Q: The target is a bacterial DUF2325 domain-containing protein, or possibly one domain of it: MCVAVIGGVRRLGPHYLRAAERMGVELRLFNEPGAEMADKLYRADAMIIFTNMVSHNGRRLAKKAAKLHGIPVFMHHACGLCTLRECLNCLKIVSDASSGGRCS

The starting binder is a nanobody, numbered sequentially like the target: QVQLQESGGGLVQPGGSLRLSCAASGSISNANAMGWYRQTPGNQRELVATILKDGDTYYADSLKGRFTISRENAENTVYLQMNSLKPEDTAIYYCKYSVIYGGYPSRSYWGQGTQVTVSS

Folding the sequences together gives this model.
Amino acid sequence: MCVAVIGGVRRLGPHYLRAAERMGVELRLFNEPGAEMADKLYRADAMIIFTNMVSHNGRRLAKKAAKLHGIPVFMHHACGLCTLRECLNCLKIVSDASSGGRCS
Amino acid sequence: QVQLQESGGGLVQPGGSLRLSCAASGSISNANAMGWYRQTPGNQRELVATILKDGDTYYADSLKGRFTISRENAENTVYLQMNSLKPEDTAIYYCKYSVIYGGYPSRSYWGQGTQVTVSS
Repeated sequence: MCVAVIGGVRRLGPHYLRAAERMGVELRLFNEPGAEMADKLYRADAMIIFTNMVSHNGRRLAKKAAKLHGIPVFMHHACGLCTLRECLNCLKIVSDASSGGRCS
Repeated sequence: QVQLQESGGGLVQPGGSLRLSCAASGSISNANAMGWYRQTPGNQRELVATILKDGDTYYADSLKGRFTISRENAENTVYLQMNSLKPEDTAIYYCKYSVIYGGYPSRSYWGQGTQVTVSS
């Protein structure tokens, strides 16, 4: 499972990546939406937007890009490591329950 | 599990036309997005065109209205009509099928790709 994260705290980046790795989630971090983000979304299965770190226009751009690539958007106000772990755990549990959780 | 098969690629002269087809093994009416992507060696895949569940379409700006995406739900098929082809359109073209259920990661499927070569 590959998850794009928009608007996390820059200094927490290594911690976000480490937490996702422990859960078997490939994480793609973007401090802000832009052309680089849009080009790399073709691999993502979900997008998380940390709304306290992203402008209103940035949020609209990210949501549009996710829609065009056919991926769901999950928005959270807080951008802490605990919030990320809970969101990723929730996505994994739901994915596992719906079809066995992984592409075979 | 959805399987996708692209067809309609080939060799064409500049200014020519091709119609790509993407046949799905199941219903496409539930797809949140179906799209065409292309890839040249050494580069990442780029989005070419998308058709959304509501019928809205999107095209990369570089296409300048030369390509048209469409779908036929009764045939479970998505098409890419490519007109006024240029050498820079040379790539492997991939179809993507994506479905979203609320609260879930997307389920995405890719075809194997079809080669388009535009050469004089």

A: All structures here are modeled, and the effects on binding are estimates that no experiment has tested.

Q: The starting binder is the first reference. Its CDR3 residue Y104 rests against target V94 and S98. Is Y104->P harmful or helpful?

A: Very harmful, the predictions suggest. No reliable binding pose emerges. Proline removes the aromatic ring and restricts the backbone, which may distort the loop.

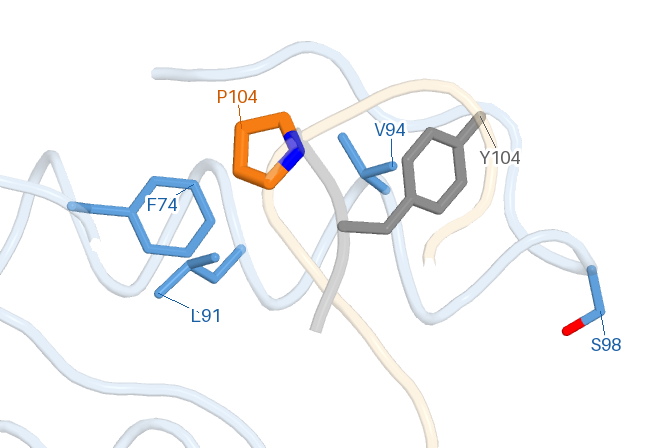
Y104->P near target F74, L91, V94 and S98, with the old side chain gray, the new one orange and target residues blue. Each close-up shows one of several predicted models, with close polar atoms joined by dashes; the text follows the consensus of the predictions, so the two can differ.

Q: Next door, P105 nestles among target M1, D45, L91 and S95. Can P105->Y be regarded as beneficial?

A: No, it is predicted to be detrimental. Tyrosine contacts only V94 and S95, and binder S106 loses its backbone-to-backbone hydrogen bond with target D45. The large ring probably fits poorly where compact proline sits.

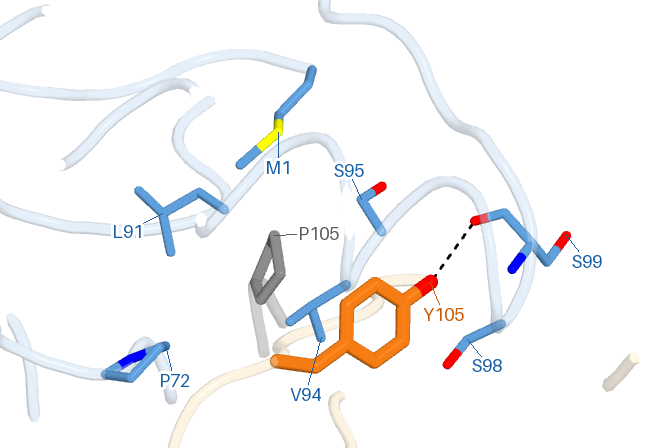
P105->Y with target M1, L91, V94 and S95.

Q: K96, in CDR3, hydrogen-bonds to the backbone of target Y42 and H69. Would K96->L be a step backward?

A: Yes, predicted binding worsens sharply, with no dependable pose. Leucine's side chain cannot donate hydrogen bonds to backbone carbonyls, so an anchor is probably lost.

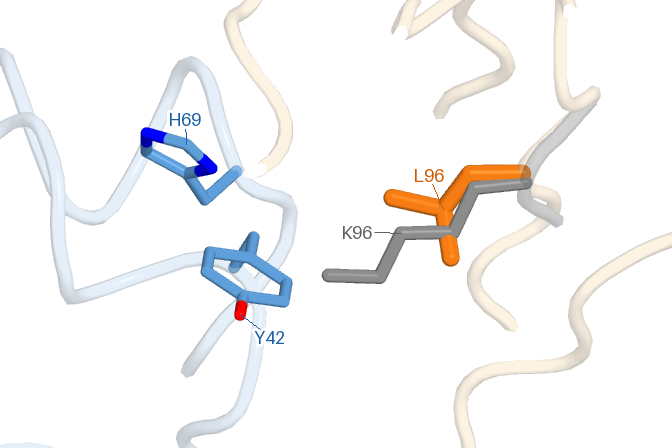
K96->L, overlaid with target Y42 and H69.

Q: CDR3's R107 only grazes target S95. Is R107->G harmful or helpful?

A: Harmful, according to the model. Glycine makes no lasting contact, the pose shifts, and binder S98 and I100 stop packing against target G70. So faint an original contact hardly explains this, but glycine may loosen the loop.

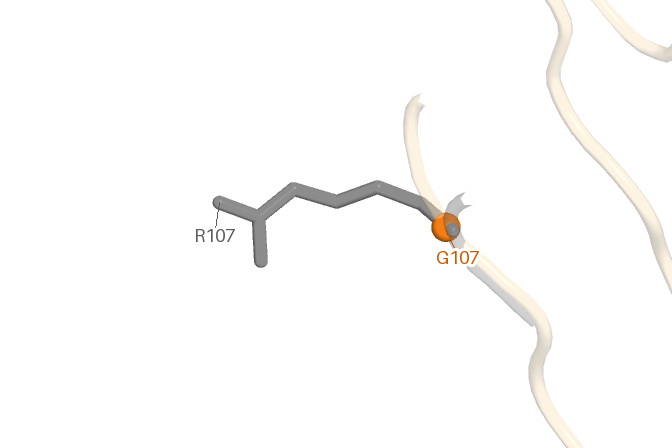
R107->G, with no target residue near enough to draw.

Q: I100, also in CDR3, lies against target G70, I71 and P72. Can I100->H be regarded as beneficial?

A: Yes, it is predicted to help, and this design becomes the reference. Histidine keeps the contacts with I71 and P72. Its flat, more polar ring may suit that spot, though the contacts give no clear reason.

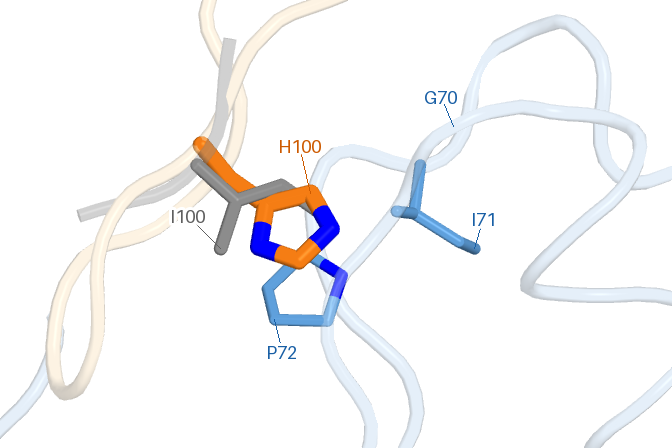
I100->H beside target G70, I71 and P72.

Q: CDR2's L52 leans on target K67, while Y104 now touches target V94 and hydrogen-bonds to the G101 backbone. Would L52->N together with Y104->P be a step backward?

A: Yes, a large one in the predictions, leaving no credible pose. Y104->P did the same alone, so this design says little about the asparagine.

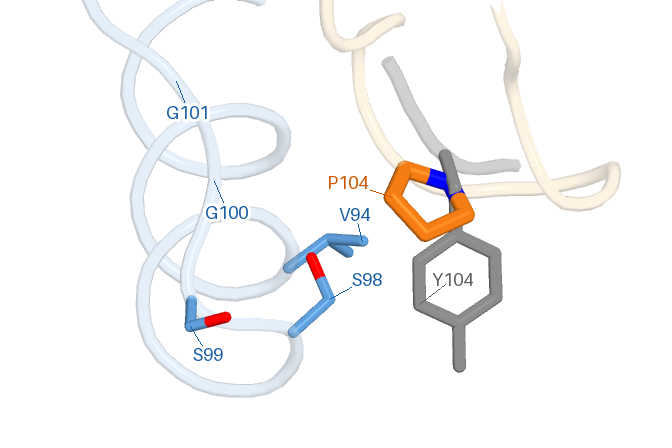
Y104->P near target V94, S98 and G101.

Q: T50, in CDR2, sits against target L68 and hydrogen-bonds to its backbone. Is T50->K harmful or helpful?

A: Very harmful, as modeled. The nanobody adopts a different pose, with lysine bonding to the backbone of target Y42 and H69. The long, charged side chain probably cannot fit threonine's place.

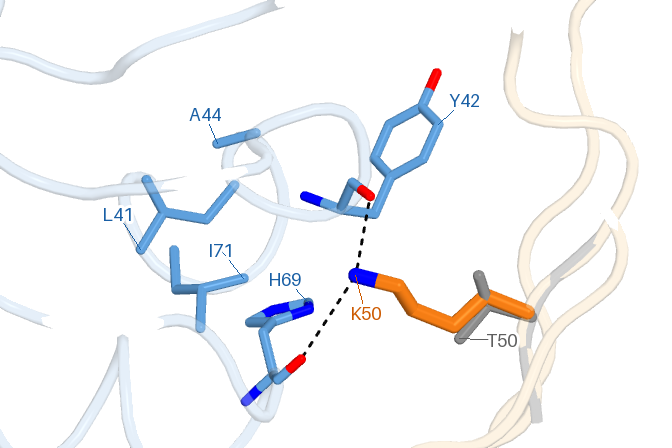
T50->K with target Y42, H69 and I71.

Q: CDR3's S106 touches target I71 and hydrogen-bonds to the D45 backbone through both its own backbone and its hydroxyl. Can S106->A be regarded as beneficial?

A: Yes, the predictions favor it, and it joins I100->H in the reference. Alanine keeps the backbone bond and packs against D45 and I71. The hydroxyl seems dispensable, perhaps because its bond scarcely repays the cost of shedding water.

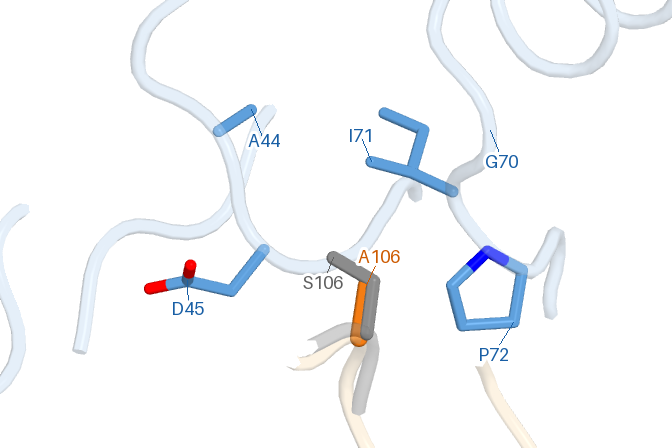
S106->A beside target D45 and I71.

Q: Back to L52, which rests on target K67. Would L52->D be a step backward?

A: Yes, predicted binding worsens. Aspartate forms a salt bridge with K67, as do binder D54 and D56, while framework Q44 stops packing against target Y42. Exposed salt bridges may be worth less than leucine's contact with the lysine's hydrocarbon stem.

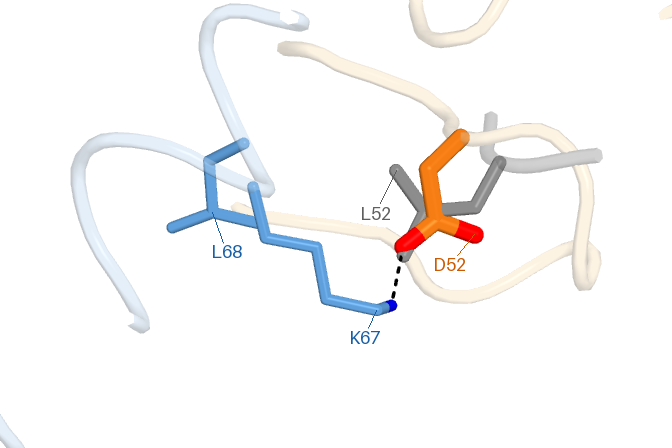
L52->D near target K67 and L68.

Q: Y104 lies against target V94. Is Y104->K harmful or helpful?

A: Neither, by the model's estimate, so the reference keeps tyrosine. Lysine still touches V94 and hydrogen-bonds to the backbone of target S99. An aromatic ring seems unnecessary here.

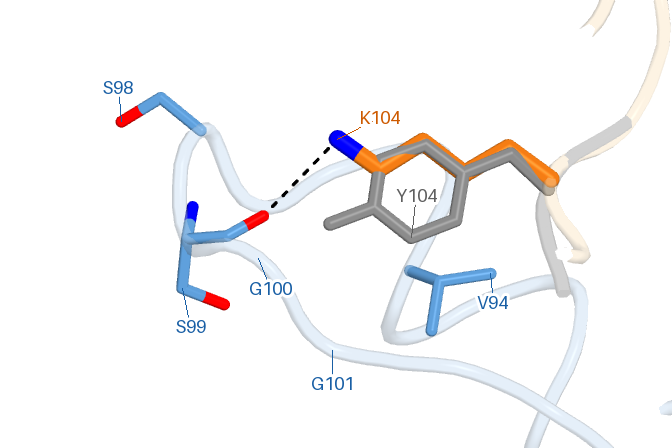
Y104->K with target V94 and S99.

Q: With L52 still against target K67, can L52->N on its own be regarded as beneficial?

A: No, it is predicted to be strongly detrimental. Asparagine merely brushes K67 and L68, and framework Y37 loses its packing and hydrogen bond with target H69. Like aspartate, it suggests that a short polar residue replaces leucine poorly.

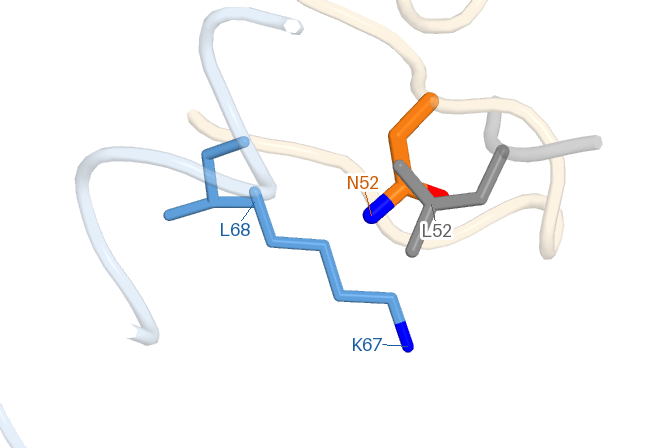
L52->N near target K67 and L68.

Q: CDR2's Y58 covers target L68. Would Y58->G be a step backward?

A: Yes, predicted binding falls steeply. The pose shifts, leaving glycine only skimming target F74, M75 and H76. The ring probably helps hold the nanobody in place against L68.

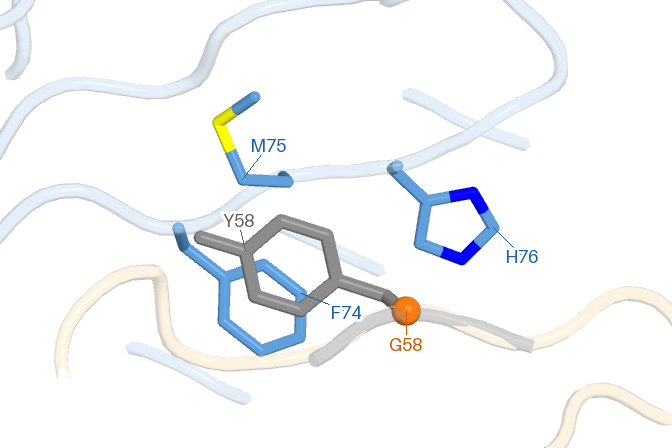
Y58->G with target F74, M75 and H76.

Q: T50 has both packing and a hydrogen bond with target L68. Is T50->L harmful or helpful?

A: Very harmful in the model, which finds no convincing pose. Leucine and lysine are both larger than threonine and lack its hydroxyl, so size, the bond or both may matter.

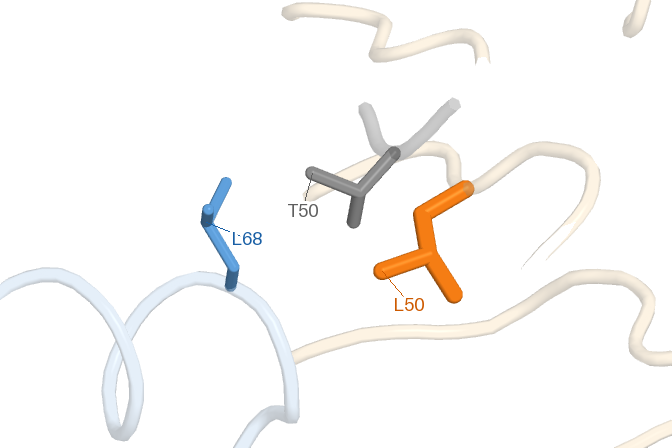
T50->L beside target L68.

Q: L52 contacts target K67, and P105 contacts target M1, D45 and L91. Can L52->P with P105->L be regarded as beneficial?

A: No, the pair is predicted to be detrimental. P52 still meets K67, and L105 keeps the old partners while adding V94 and S95. The contacts do not explain the decline, and neither edit can be singled out.

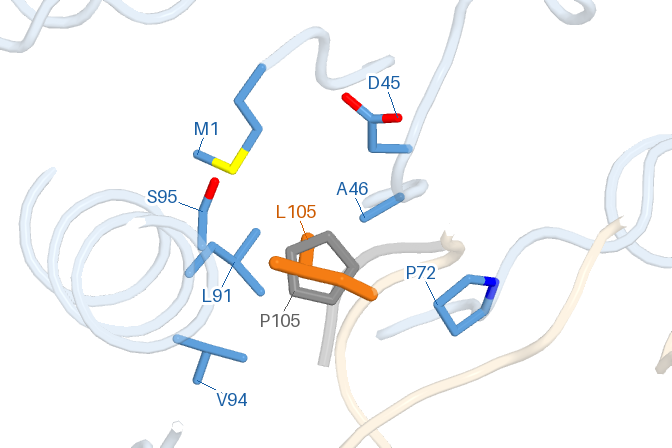
P105->L among target M1, D45, L91, V94 and S95.

Q: CDR3's G102 has no stable target contact, and Y104 rests on target V94. Would G102->R with Y104->K be a step backward?

A: No, a predicted step forward, and both edits enter the reference. K104 again contacts target V94 and the S99 backbone, and binder G103 gains a backbone-to-backbone hydrogen bond with target C103. Since Y104->K alone was neutral, arginine seems to contribute, though it may need the lysine. It sits near the like-charged target R102, so a change in loop shape is a likelier reason than attraction.

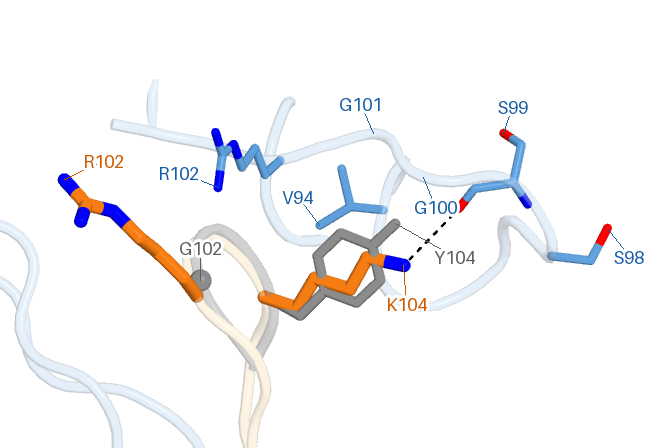
G102->R and Y104->K with target V94, S99 and R102.

Q: A33, in CDR1, lightly brushes target K67 through G70. Is A33->Y harmful or helpful?

A: Very harmful, by prediction. Tyrosine bonds to the L68 backbone and presses on L68, H69 and G70, but binder L47, T50 and S98 lose their respective packing against H69, L68 and G70. The ring probably crowds out well-placed neighbors.

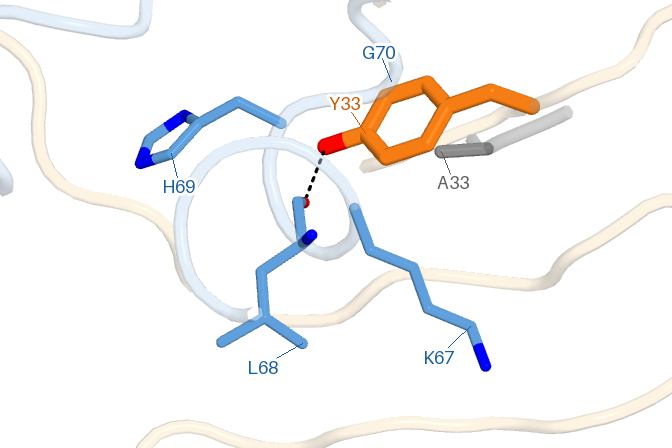
A33->Y against target K67, L68, H69 and G70.

Q: Binder R102 lies near target R102, and P105 touches target M1, D45 and S95. Can R102->Y with P105->W be regarded as beneficial?

A: No, the modeled loss is large. Y102 has no steady contact and W105 reaches only V94. Binder G103 loses its bond to target C103, and H100 leaves target I71. Bulk at 105 is a plausible cause, given P105->Y, but these edits are not separated.

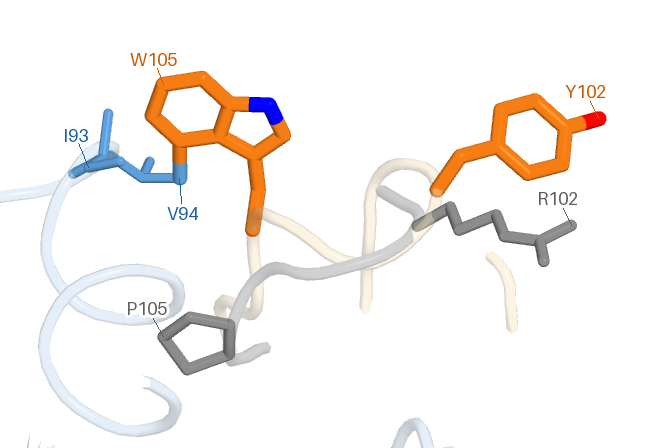
R102->Y and P105->W with target I93 and V94.

Q: Which design is best overall?

A: The one carrying I100->H, G102->R, Y104->K and S106->A, predicted to bind far better than the start, with a confidently modeled interface: QVQLQESGGGLVQPGGSLRLSCAASGSISNANAMGWYRQTPGNQRELVATILKDGDTYYADSLKGRFTISRENAENTVYLQMNSLKPEDTAIYYCKYSVHYRGKPARSYWGQGTQVTVSS

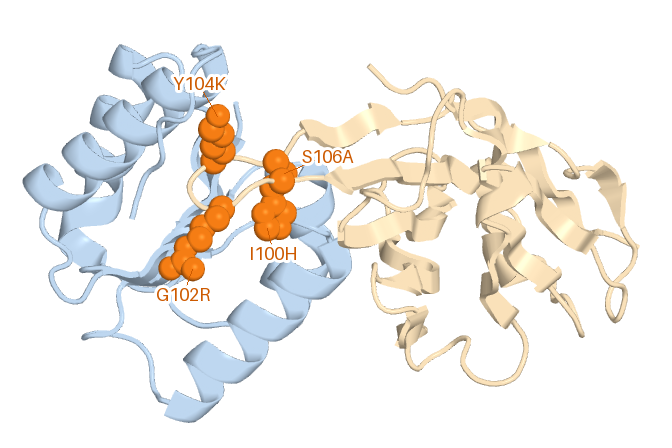
The whole final complex, with the target pale blue, the binder pale orange and side chains that differ from the start as orange spheres.

Q: What does this target want from a binder?

A: The predictions favor close packing combined with hydrogen bonds to the target's backbone. Framework Y37, Q44, R45, L47 and W110, all left unedited, enclose target Y42 and H69. Along target K67 and L68, the preference is for a small hydroxyl residue at binder position 50, hydrophobic leucine at 52 and an aromatic ring at 58, with position 33 kept small.

In CDR3, the predictions favor lysine at 96 to reach the target Y42 backbone, histidine at 100 against I71 and P72, and compact proline and alanine at 105 and 106 beside D45. Position 104 accepts tyrosine or lysine against V94, and does best as lysine paired with arginine at 102.

They disfavor bulk at 33, 50 and 105, short polar residues at 52, leucine at 96, proline at 104, and glycine at 58 or 107. New contacts, even salt bridges, tend not to pay when they displace existing ones.